The surface we are looking at belongs to an acetyltransferase from Streptococcus. It is made of helices and neighbouring loops, with charged, polar and greasy side chains mixed together, and the binder covering it is a nanobody of 113 residues. Every structure and every effect on binding that follows comes from computer prediction, with nothing measured at the bench.

Here is the target: MTELEKMLAGHLYDASDPVLRQEREVARKQMANFNRELEPKKRSSILKEWLGQTGQDIYMEPHFVCDYGSNIYLGENFYANFNTTMLDVCEIHIGKNAMIGPNCQFLYL

And here is the starting nanobody: QVQLVESGGGLVQPGRSLRLSCAASGYEYRPNFMAWYRQAPGKQRELVASISRDGSTFYADSVKGRFTISRDNGKNTVYLQMNSLKPEDTAVYYCNVPRTRYWGQGTQVTVSS

This is the structural model for those sequences.
């Protein structure tokens, strides 16, 4: 098993693994880009290029925080208000037409 | 169902170049990361290079400056340009889409005089 596969399966894993480090580095850059971007269409484009999967019409307000981003799967017509946290060391799947209020936290279980 | 097909391996002399391709089919969406691994006889499989959908790349220290990973998101295809090949690069090269647990069958690269 790769370290990524171990992490997603809930096993002990090496967080210093190069693949995991690269994904966290991408996540840090994309969080910074997302959270400073004032234009909603550009923010949505950042999520589409970064997250594991998204629908076409998605919307999220800053300030967004996550571990990887690449473990997050958003359905169509996703809406999230300010200060969403998604600690995605496990996969987070959100279905169609979700509307998330401010300060919502999706935590590792 | 996802299939990964590697191509472009072969036997070459040291100092020469090869370009590997991996075509992914059966995806309903674009994979975020695509990666190349290699496994030499008697050794563990090691990451060679990976590339994200946004074009960010990673390279193992042993190949930095010699290998270039790239991808065509429209075709779900990843490439590995291998320049200045050395005998130590001899291995089976595998394409992988992390998270999906899909691996290609591998393509042999042999670098010898």
């Amino acid at each position: 098993m790769t370290e990524l596969e171990k992490m997603l399966a809930g096993h002990l894993y090496d967080a210093s693994d190069p693949v995991l480090r690269q994904e966290r580095e991408v996540a840090r850059k994309q969080m910074a880009n997302f959270n400073r971007e004032l234009e909603p269409k550009k923010r949505s484009s950042i999520l589409k290029e970064w997250l594991g999967q998204t629908g076409q019409d998605i919307y999220m307000e800053p300030h967004f925080v996550c571990d990887y981003g690449s473990n997050i799967y958003l359905g169509e017509n996703f809406y999230a208000n300010f200060n969403t946290t998604m600690l995605d060391v496990c996969e987070i799947h959100i279905g169609k037409n979700a509307m998330i209020g401010p300060n919502c936290q999706f935590l590792y279980l | 169902q996802v299939q990964l097909v590697e191509s472009g391996g072969g036997l070459v002399q040291p100092g020469r170049s090869l370009r590997l391709s991996c075509a992914a089919s059966g995806y309903e969406y674009r994979p975020n990361f695509m990666a190349w691994y290699r496994q030499a006889p008697g050794k563990q499989r090691e990451l060679v290079a990976s590339i994200s959908r946004d074009g960010s790349t990673f390279y193992a220290d042993s190949v930095k400056g010699r290998f270039t990973i790239s991808r065509d998101n429209g075709k779900n295809t990843v490439y590995l340009q291998m320049n200045s090949l050395k005998p130590e690069d001899t291995a089976v090269y595998y394409c992988n889409v992390p998270r999906t647990r899909y691996w290609g069958q591998g393509t042999q690269v042999t670098v010898s005089s």

We number straight along each chain, without an antibody numbering scheme. At the outset, the binder's Phe33, Leu47, Ser50 and Phe58 lie along the target helix that carries Pro18, Val19, Gln22, Glu23 and Val26. Its Arg30, Asn32 and Arg53 meet the target's stretch from Lys48 to Trp50, while Arg99 reaches toward the target's Leu4 and Ser70. Each mutant is made from the best design so far, which we call the template, and is compared with it.

We begin with Phe33Tyr and Arg53Lys, and this mutant ranks lower. In the template, Phe33 of CDR1 rests against the target's Gln22, Glu23 and Val26, and Arg53 of CDR2 hydrogen-bonds to the backbone of the target's Lys48. Both changes look conservative, yet the mutant cannot be placed reliably on the target, so we cannot say which one hurts.

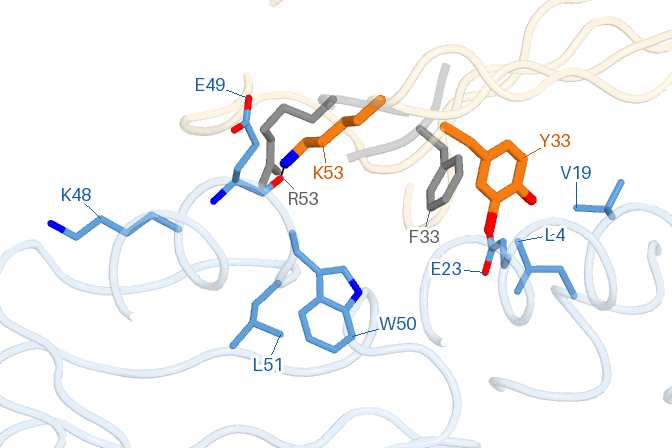
Phe33Tyr and Arg53Lys near the target's Glu23 and Glu49, with old side chains in gray, new ones in orange and target residues in blue. The close-ups each come from a single predicted structure, whose polar contacts are dashed; the discussion ignores those that don't recur across predictions.

Phe58Ser with Arg99His is predicted to diminish binding. Phe58 in CDR2 covers the target's Pro18 and Gln22. Arg99 in CDR3 forms a salt bridge with the target's Glu23 and hydrogen bonds with Ser70 and Asn71. No trustworthy pose emerges, though we might infer that serine is too small to replace the ring, or histidine too short to replace arginine.

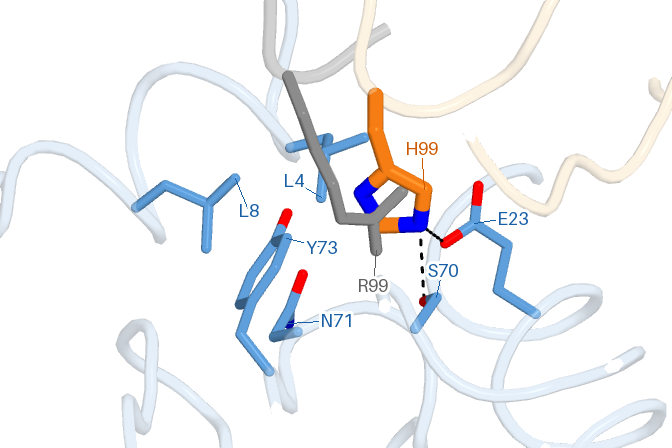
Arg99His beside the target's Leu4, Glu23, Ser70 and Asn71.

Changing the same positions by Phe58Asp and Arg99Lys also gives a mutant that ranks lower. Lysine keeps the positive charge but offers fewer ways to hydrogen-bond, and aspartate puts a charge where a ring lay against the target's proline. Either could matter, and the pose is again too uncertain to tell.

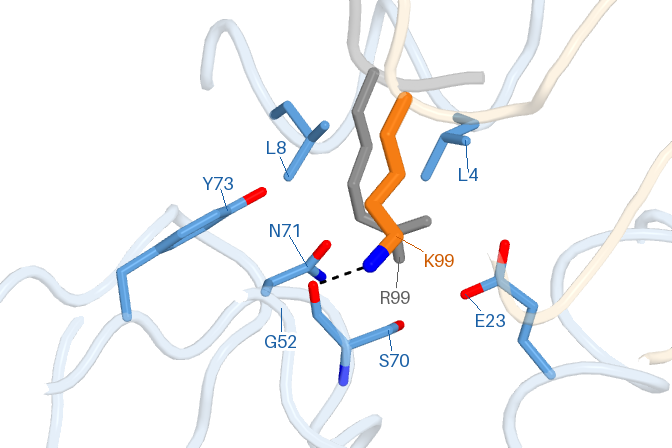
Arg99Lys with the target's Leu4, Glu23, Ser70 and Asn71.

Now take Arg30Ser, Phe33Val and Phe58Tyr, which together rank far higher. Ser30 gives up the salt bridge to the target's Glu49. Val33 still meets Gln22 and Glu23 but leaves Val26, and Tyr58 stays against Pro18. Meanwhile the binder's Asn32 gains contact with Val26 and its Tyr29 with Lys48 and Glu49, although Arg53 loses its bond to the Lys48 backbone. Perhaps smaller side chains let CDR1 settle more snugly, but no change can be credited alone. This mutant becomes the template.

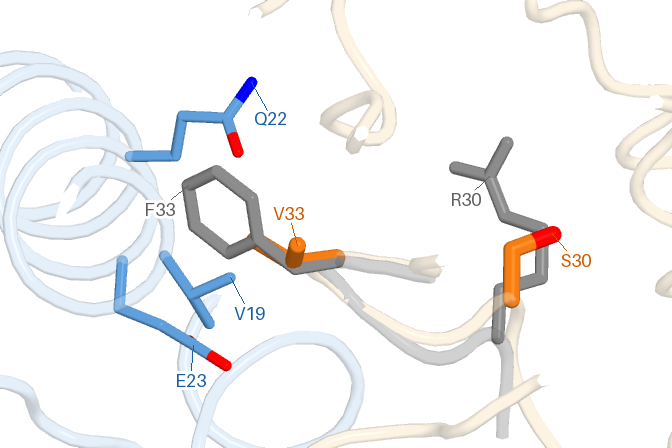
Phe33Val and Arg30Ser with the target's Val19, Gln22 and Glu23, the old binder laid onto the new pose.

With Ile51Phe, Ser56Val and Thr57Pro, all in CDR2, the design ranks far lower. Ile51 and Thr57 only graze the target's Gln22, while the backbone of Ser56 hydrogen-bonds to it. The mutant has no dependable pose. A bulky ring, a branched side chain and a proline could each distort the loop that presents this backbone.

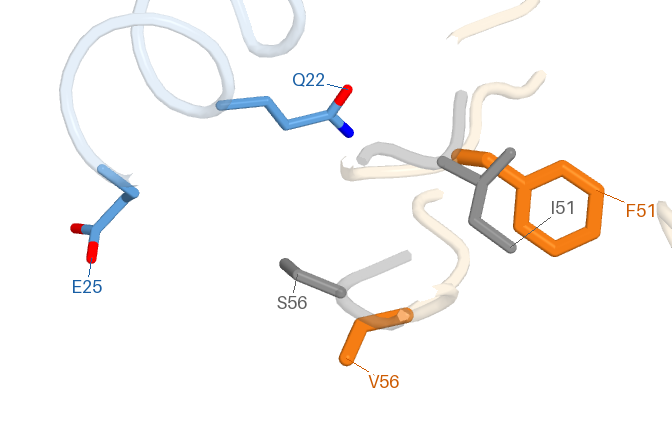
Ser56Val and Ile51Phe near the target's Gln22 and Glu25.

Arg53Gln, Thr57Tyr and Pro98Arg are predicted to diminish binding. By now Arg53 leans on the target's Val26 and holds Glu49 through both a salt bridge and a backbone hydrogen bond, whereas glutamine makes no lasting contact. Tyr57 remains at the fringe. Arg98 finds the backbone of the target's Leu51, but the proline's nonpolar contact with Val19 is gone, and the new bond apparently does not cover the losses.

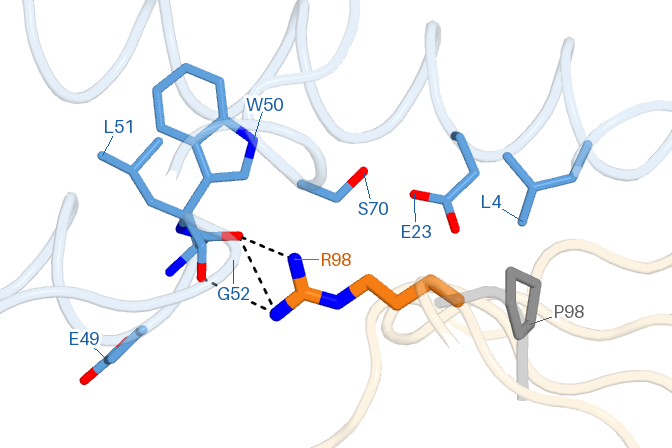
Pro98Arg with the target's Glu23, Trp50 and Leu51.

Next come Tyr29Lys and Arg99Phe, and the pair is predicted to boost binding. The binder's Lys29 leaves the target's Lys48, stays against Glu49 and adds a hydrogen bond to the backbone of Leu51. Phe99 gives up arginine's salt bridge and hydrogen bonds, and instead nestles among the target's Leu4, Met7, Leu8, Glu23, Tyr68, Ser70 and Asn71. Much of that pocket is hydrophobic, so a ring plausibly suits it, though we cannot divide the gain between the changes. Both go into the template.

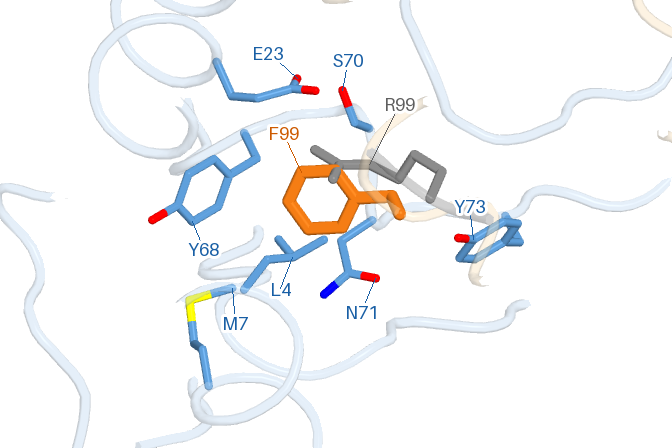
Arg99Phe among the target's Leu4, Met7, Glu23, Tyr68 and Ser70.

Lys29Arg combined with Ser50Glu ranks far lower. The binder's Lys29 had been reaching the target's Leu51 backbone, and Ser50, in CDR2, hydrogen-bonding to Gln22. With no credible pose for the mutant, we can only suspect that a long, charged glutamate fits poorly in serine's place, or that arginine cannot copy lysine's approach.

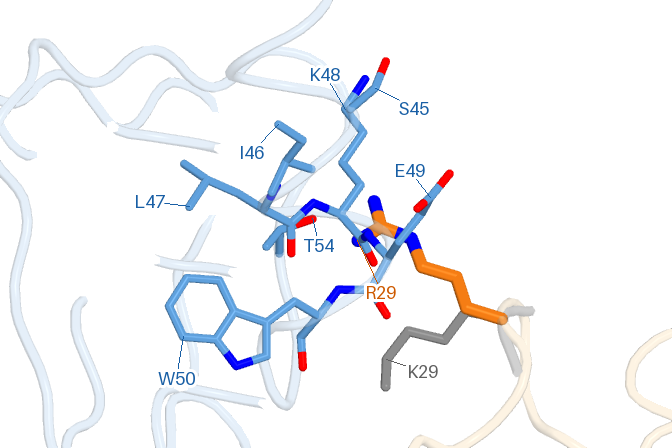
Lys29Arg near the target's Lys48, Glu49 and Trp50, the mutant laid onto the earlier design's pose.

A large drop in rank follows Ser50Leu, Asp54Asn and Tyr58Thr. Leu50 touches the target's Pro18, Val19 and Gln22, but cannot make serine's hydrogen bond, and the Ser56 backbone lets go of Gln22 too. Asn54 loses the salt bridge that aspartate made with the target's own Lys29, and Thr58 only brushes the Pro18 that tyrosine covered. Added greasy contact seems a poor trade for all this.

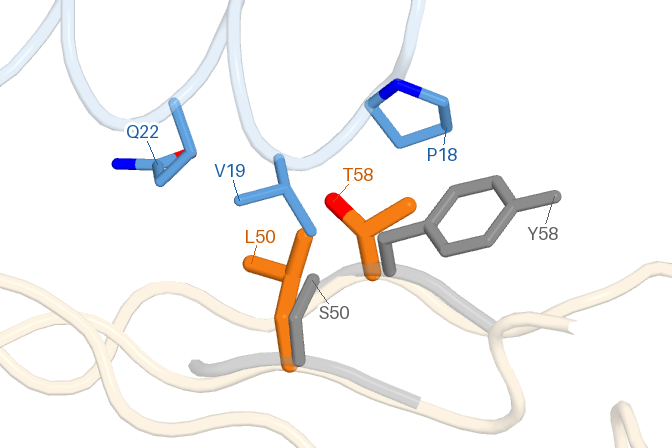
Ser50Leu and Tyr58Thr against the target's Pro18, Val19 and Gln22.

Back in CDR1, Lys29Ser and Val33His are predicted to diminish binding sharply. The pose is uncertain, so we reason from the template. Serine is probably too short to reach the target's Leu51 backbone, and histidine returns a ring to the spot where valine sits against Gln22 and Glu23.

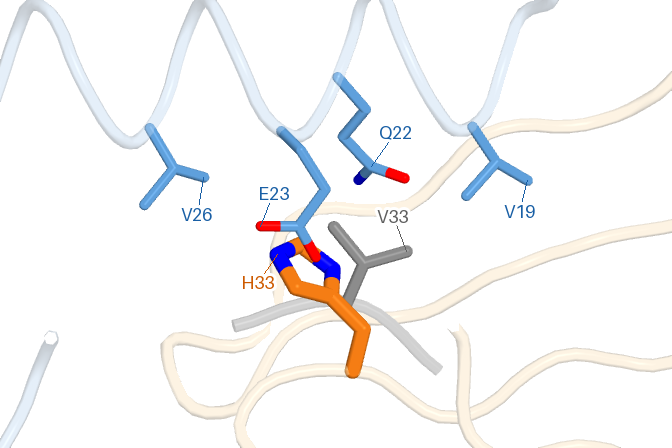
Val33His facing the target's Gln22, Glu23 and Val26.

The mutant carrying Lys29Met and Asp54Glu ranks far below the template. Methionine lies along the target's Lys48 and Glu49 but has no amino group to offer the Leu51 backbone. Glu54 keeps its charge yet loses the salt bridge to the target's Lys29, which suggests that length matters here. Elsewhere, the binder's Asn32 swaps its hydrogen bond from the Trp50 backbone to Glu23, Arg53 slips off Val26, and Phe99 off Leu8.

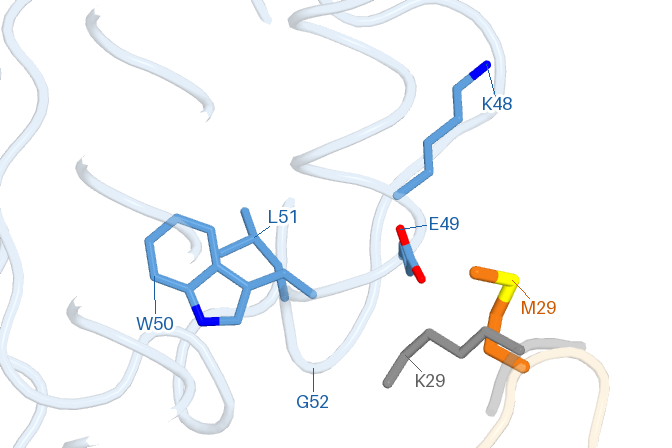
Lys29Met beside the target's Lys48, Glu49 and Leu51.

Ser52Gly with Asp54Gln ranks lower. Position 52 hardly reaches the target's Gln22 and Val26 with either residue. Gln54 still lies against the target's Lys29, but being neutral it makes no salt bridge. That is the visible loss, although glycine may also loosen CDR2.

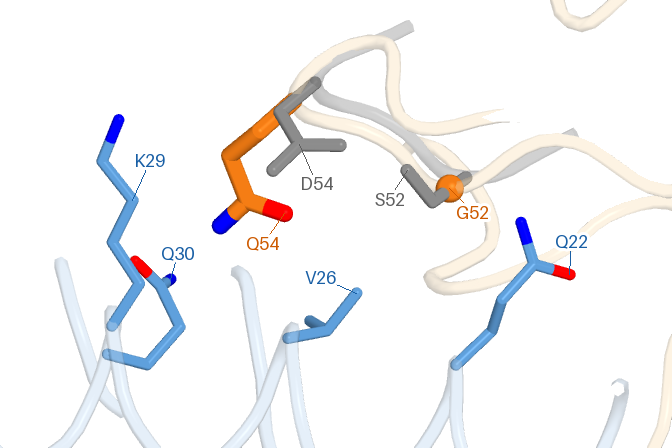
Asp54Gln and Ser52Gly near the target's Gln22, Val26 and Lys29.

For Ser52Tyr, Ser56Arg and Pro98Val, the prediction is greatly diminished binding. Two small CDR2 residues beside the target's Gln22 become bulky, and CDR3 loses the rigid proline that rests on Val19. Crowding or a change of loop shape could be responsible, but no convincing pose is available to settle it.

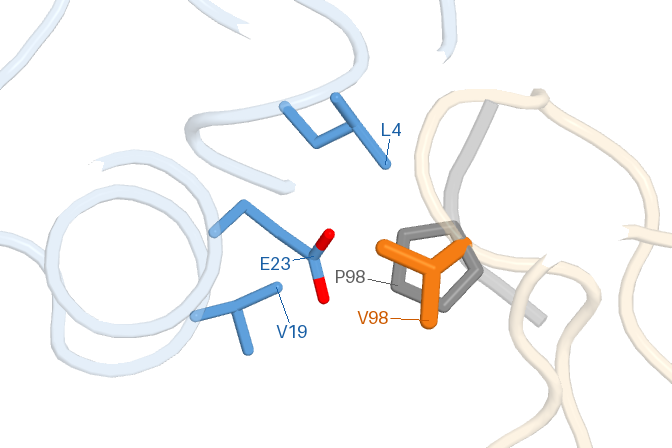
Pro98Val with the target's Leu4, Val19 and Glu23.

When we combine Glu28Lys with Phe99Arg, the mutant ranks lower. Position 28 makes no stable contact before or after. Arg99 recovers its salt bridge to the target's Glu23 and its hydrogen bond to Asn71, but does not reach Met7, Leu8 or Tyr68 as the ring did. The binder also loses the salt bridge from Arg101 to the target's Glu91, and the hydrogen bond from Trp103 to Glu5. This supports a preference for phenylalanine, though the charge reversal at 28 may contribute.

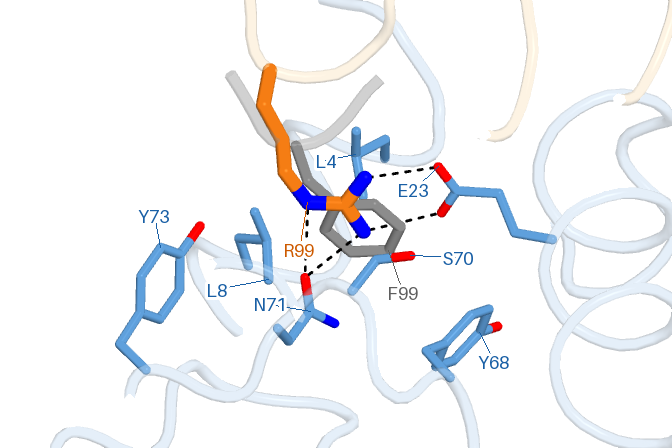
Phe99Arg among the target's Leu4, Leu8, Glu23, Tyr68 and Asn71.

Asn32Gln, Ser52Gly and Phe99Asn together rank much lower. Asn32 hydrogen-bonds to the target's Trp50 backbone and Ser70, while the longer glutamine bonds to Gln30 instead. Gly52 stays marginal. Asn99 bonds to the target's Ser70 and Asn71 but abandons the hydrophobic side of the pocket. Even with new bonds to the target's Gly52 and Gln22 elsewhere, polar contacts apparently fail to compensate.

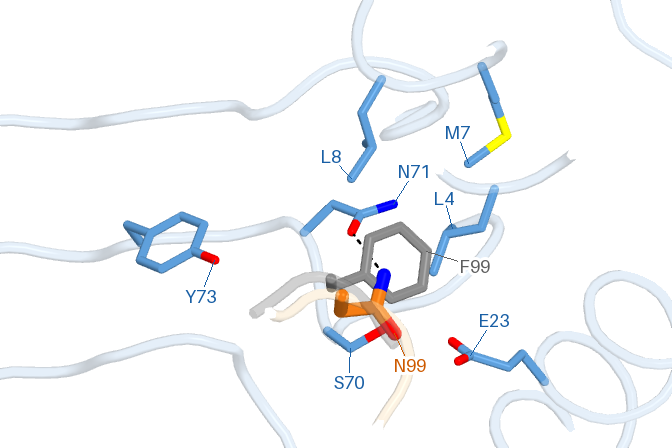
Phe99Asn with the target's Leu4, Met7, Leu8, Ser70 and Asn71.

Arg53Ile, Ser56Asp and Arg101Glu leave the rank about the same. Ile53 keeps contact with the target's Val26 but releases Glu49. Asp56 preserves the backbone bond to Gln22 and gains a salt bridge with the target's Arg21, while sitting near the like-charged Glu25. Glu101 loses contact with the target's Leu8 and faces Glu91 with repulsion in place of attraction. The contacts alone do not explain why this costs so little, and the template stays.

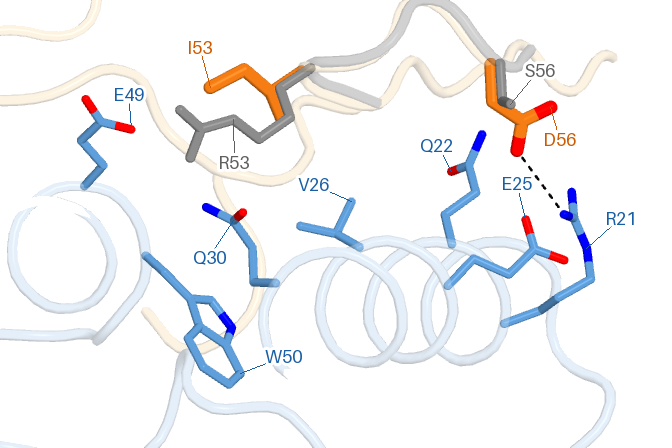
Arg53Ile and Ser56Asp near the target's Arg21, Gln22, Glu25, Val26 and Glu49.

So the best design overall carries Tyr29Lys, Arg30Ser, Phe33Val, Phe58Tyr and Arg99Phe. It ranks far higher than the starting nanobody, and its predicted interface is moderately confident.

Its sequence is: QVQLVESGGGLVQPGRSLRLSCAASGYEKSPNVMAWYRQAPGKQRELVASISRDGSTYYADSVKGRFTISRDNGKNTVYLQMNSLKPEDTAVYYCNVPFTRYWGQGTQVTVSS

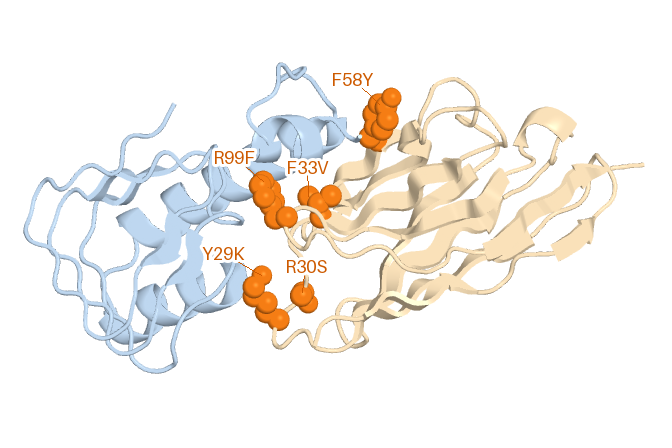
The whole final complex, with the target in pale blue, the binder in pale orange and side chains that differ from the start as orange spheres.

What does this target want from a binder? Bearing in mind that the changes always came in groups, the predictions favor an aromatic ring at binder position 99, in the pocket lined by the target's Leu4, Met7, Leu8 and Tyr68. Along the helix from Pro18 to Val26, they favor a compact valine at 33, a ring at 58, proline at 98, and serine at 50, which joins the backbone of 56 in hydrogen-bonding to Gln22. They also favor polar side chains of the right reach: lysine at 29 and asparagine at 32 for the target's Leu51 and Trp50 backbones, and aspartate at 54 for the target's Lys29. The arginines at 53 and 101 appear more negotiable.

The predictions lean against bulk at 33 or 50, small polar residues at 58, changes likely to reshape CDR2, and trading the ring at 99 for a polar side chain, even one that brings a salt bridge.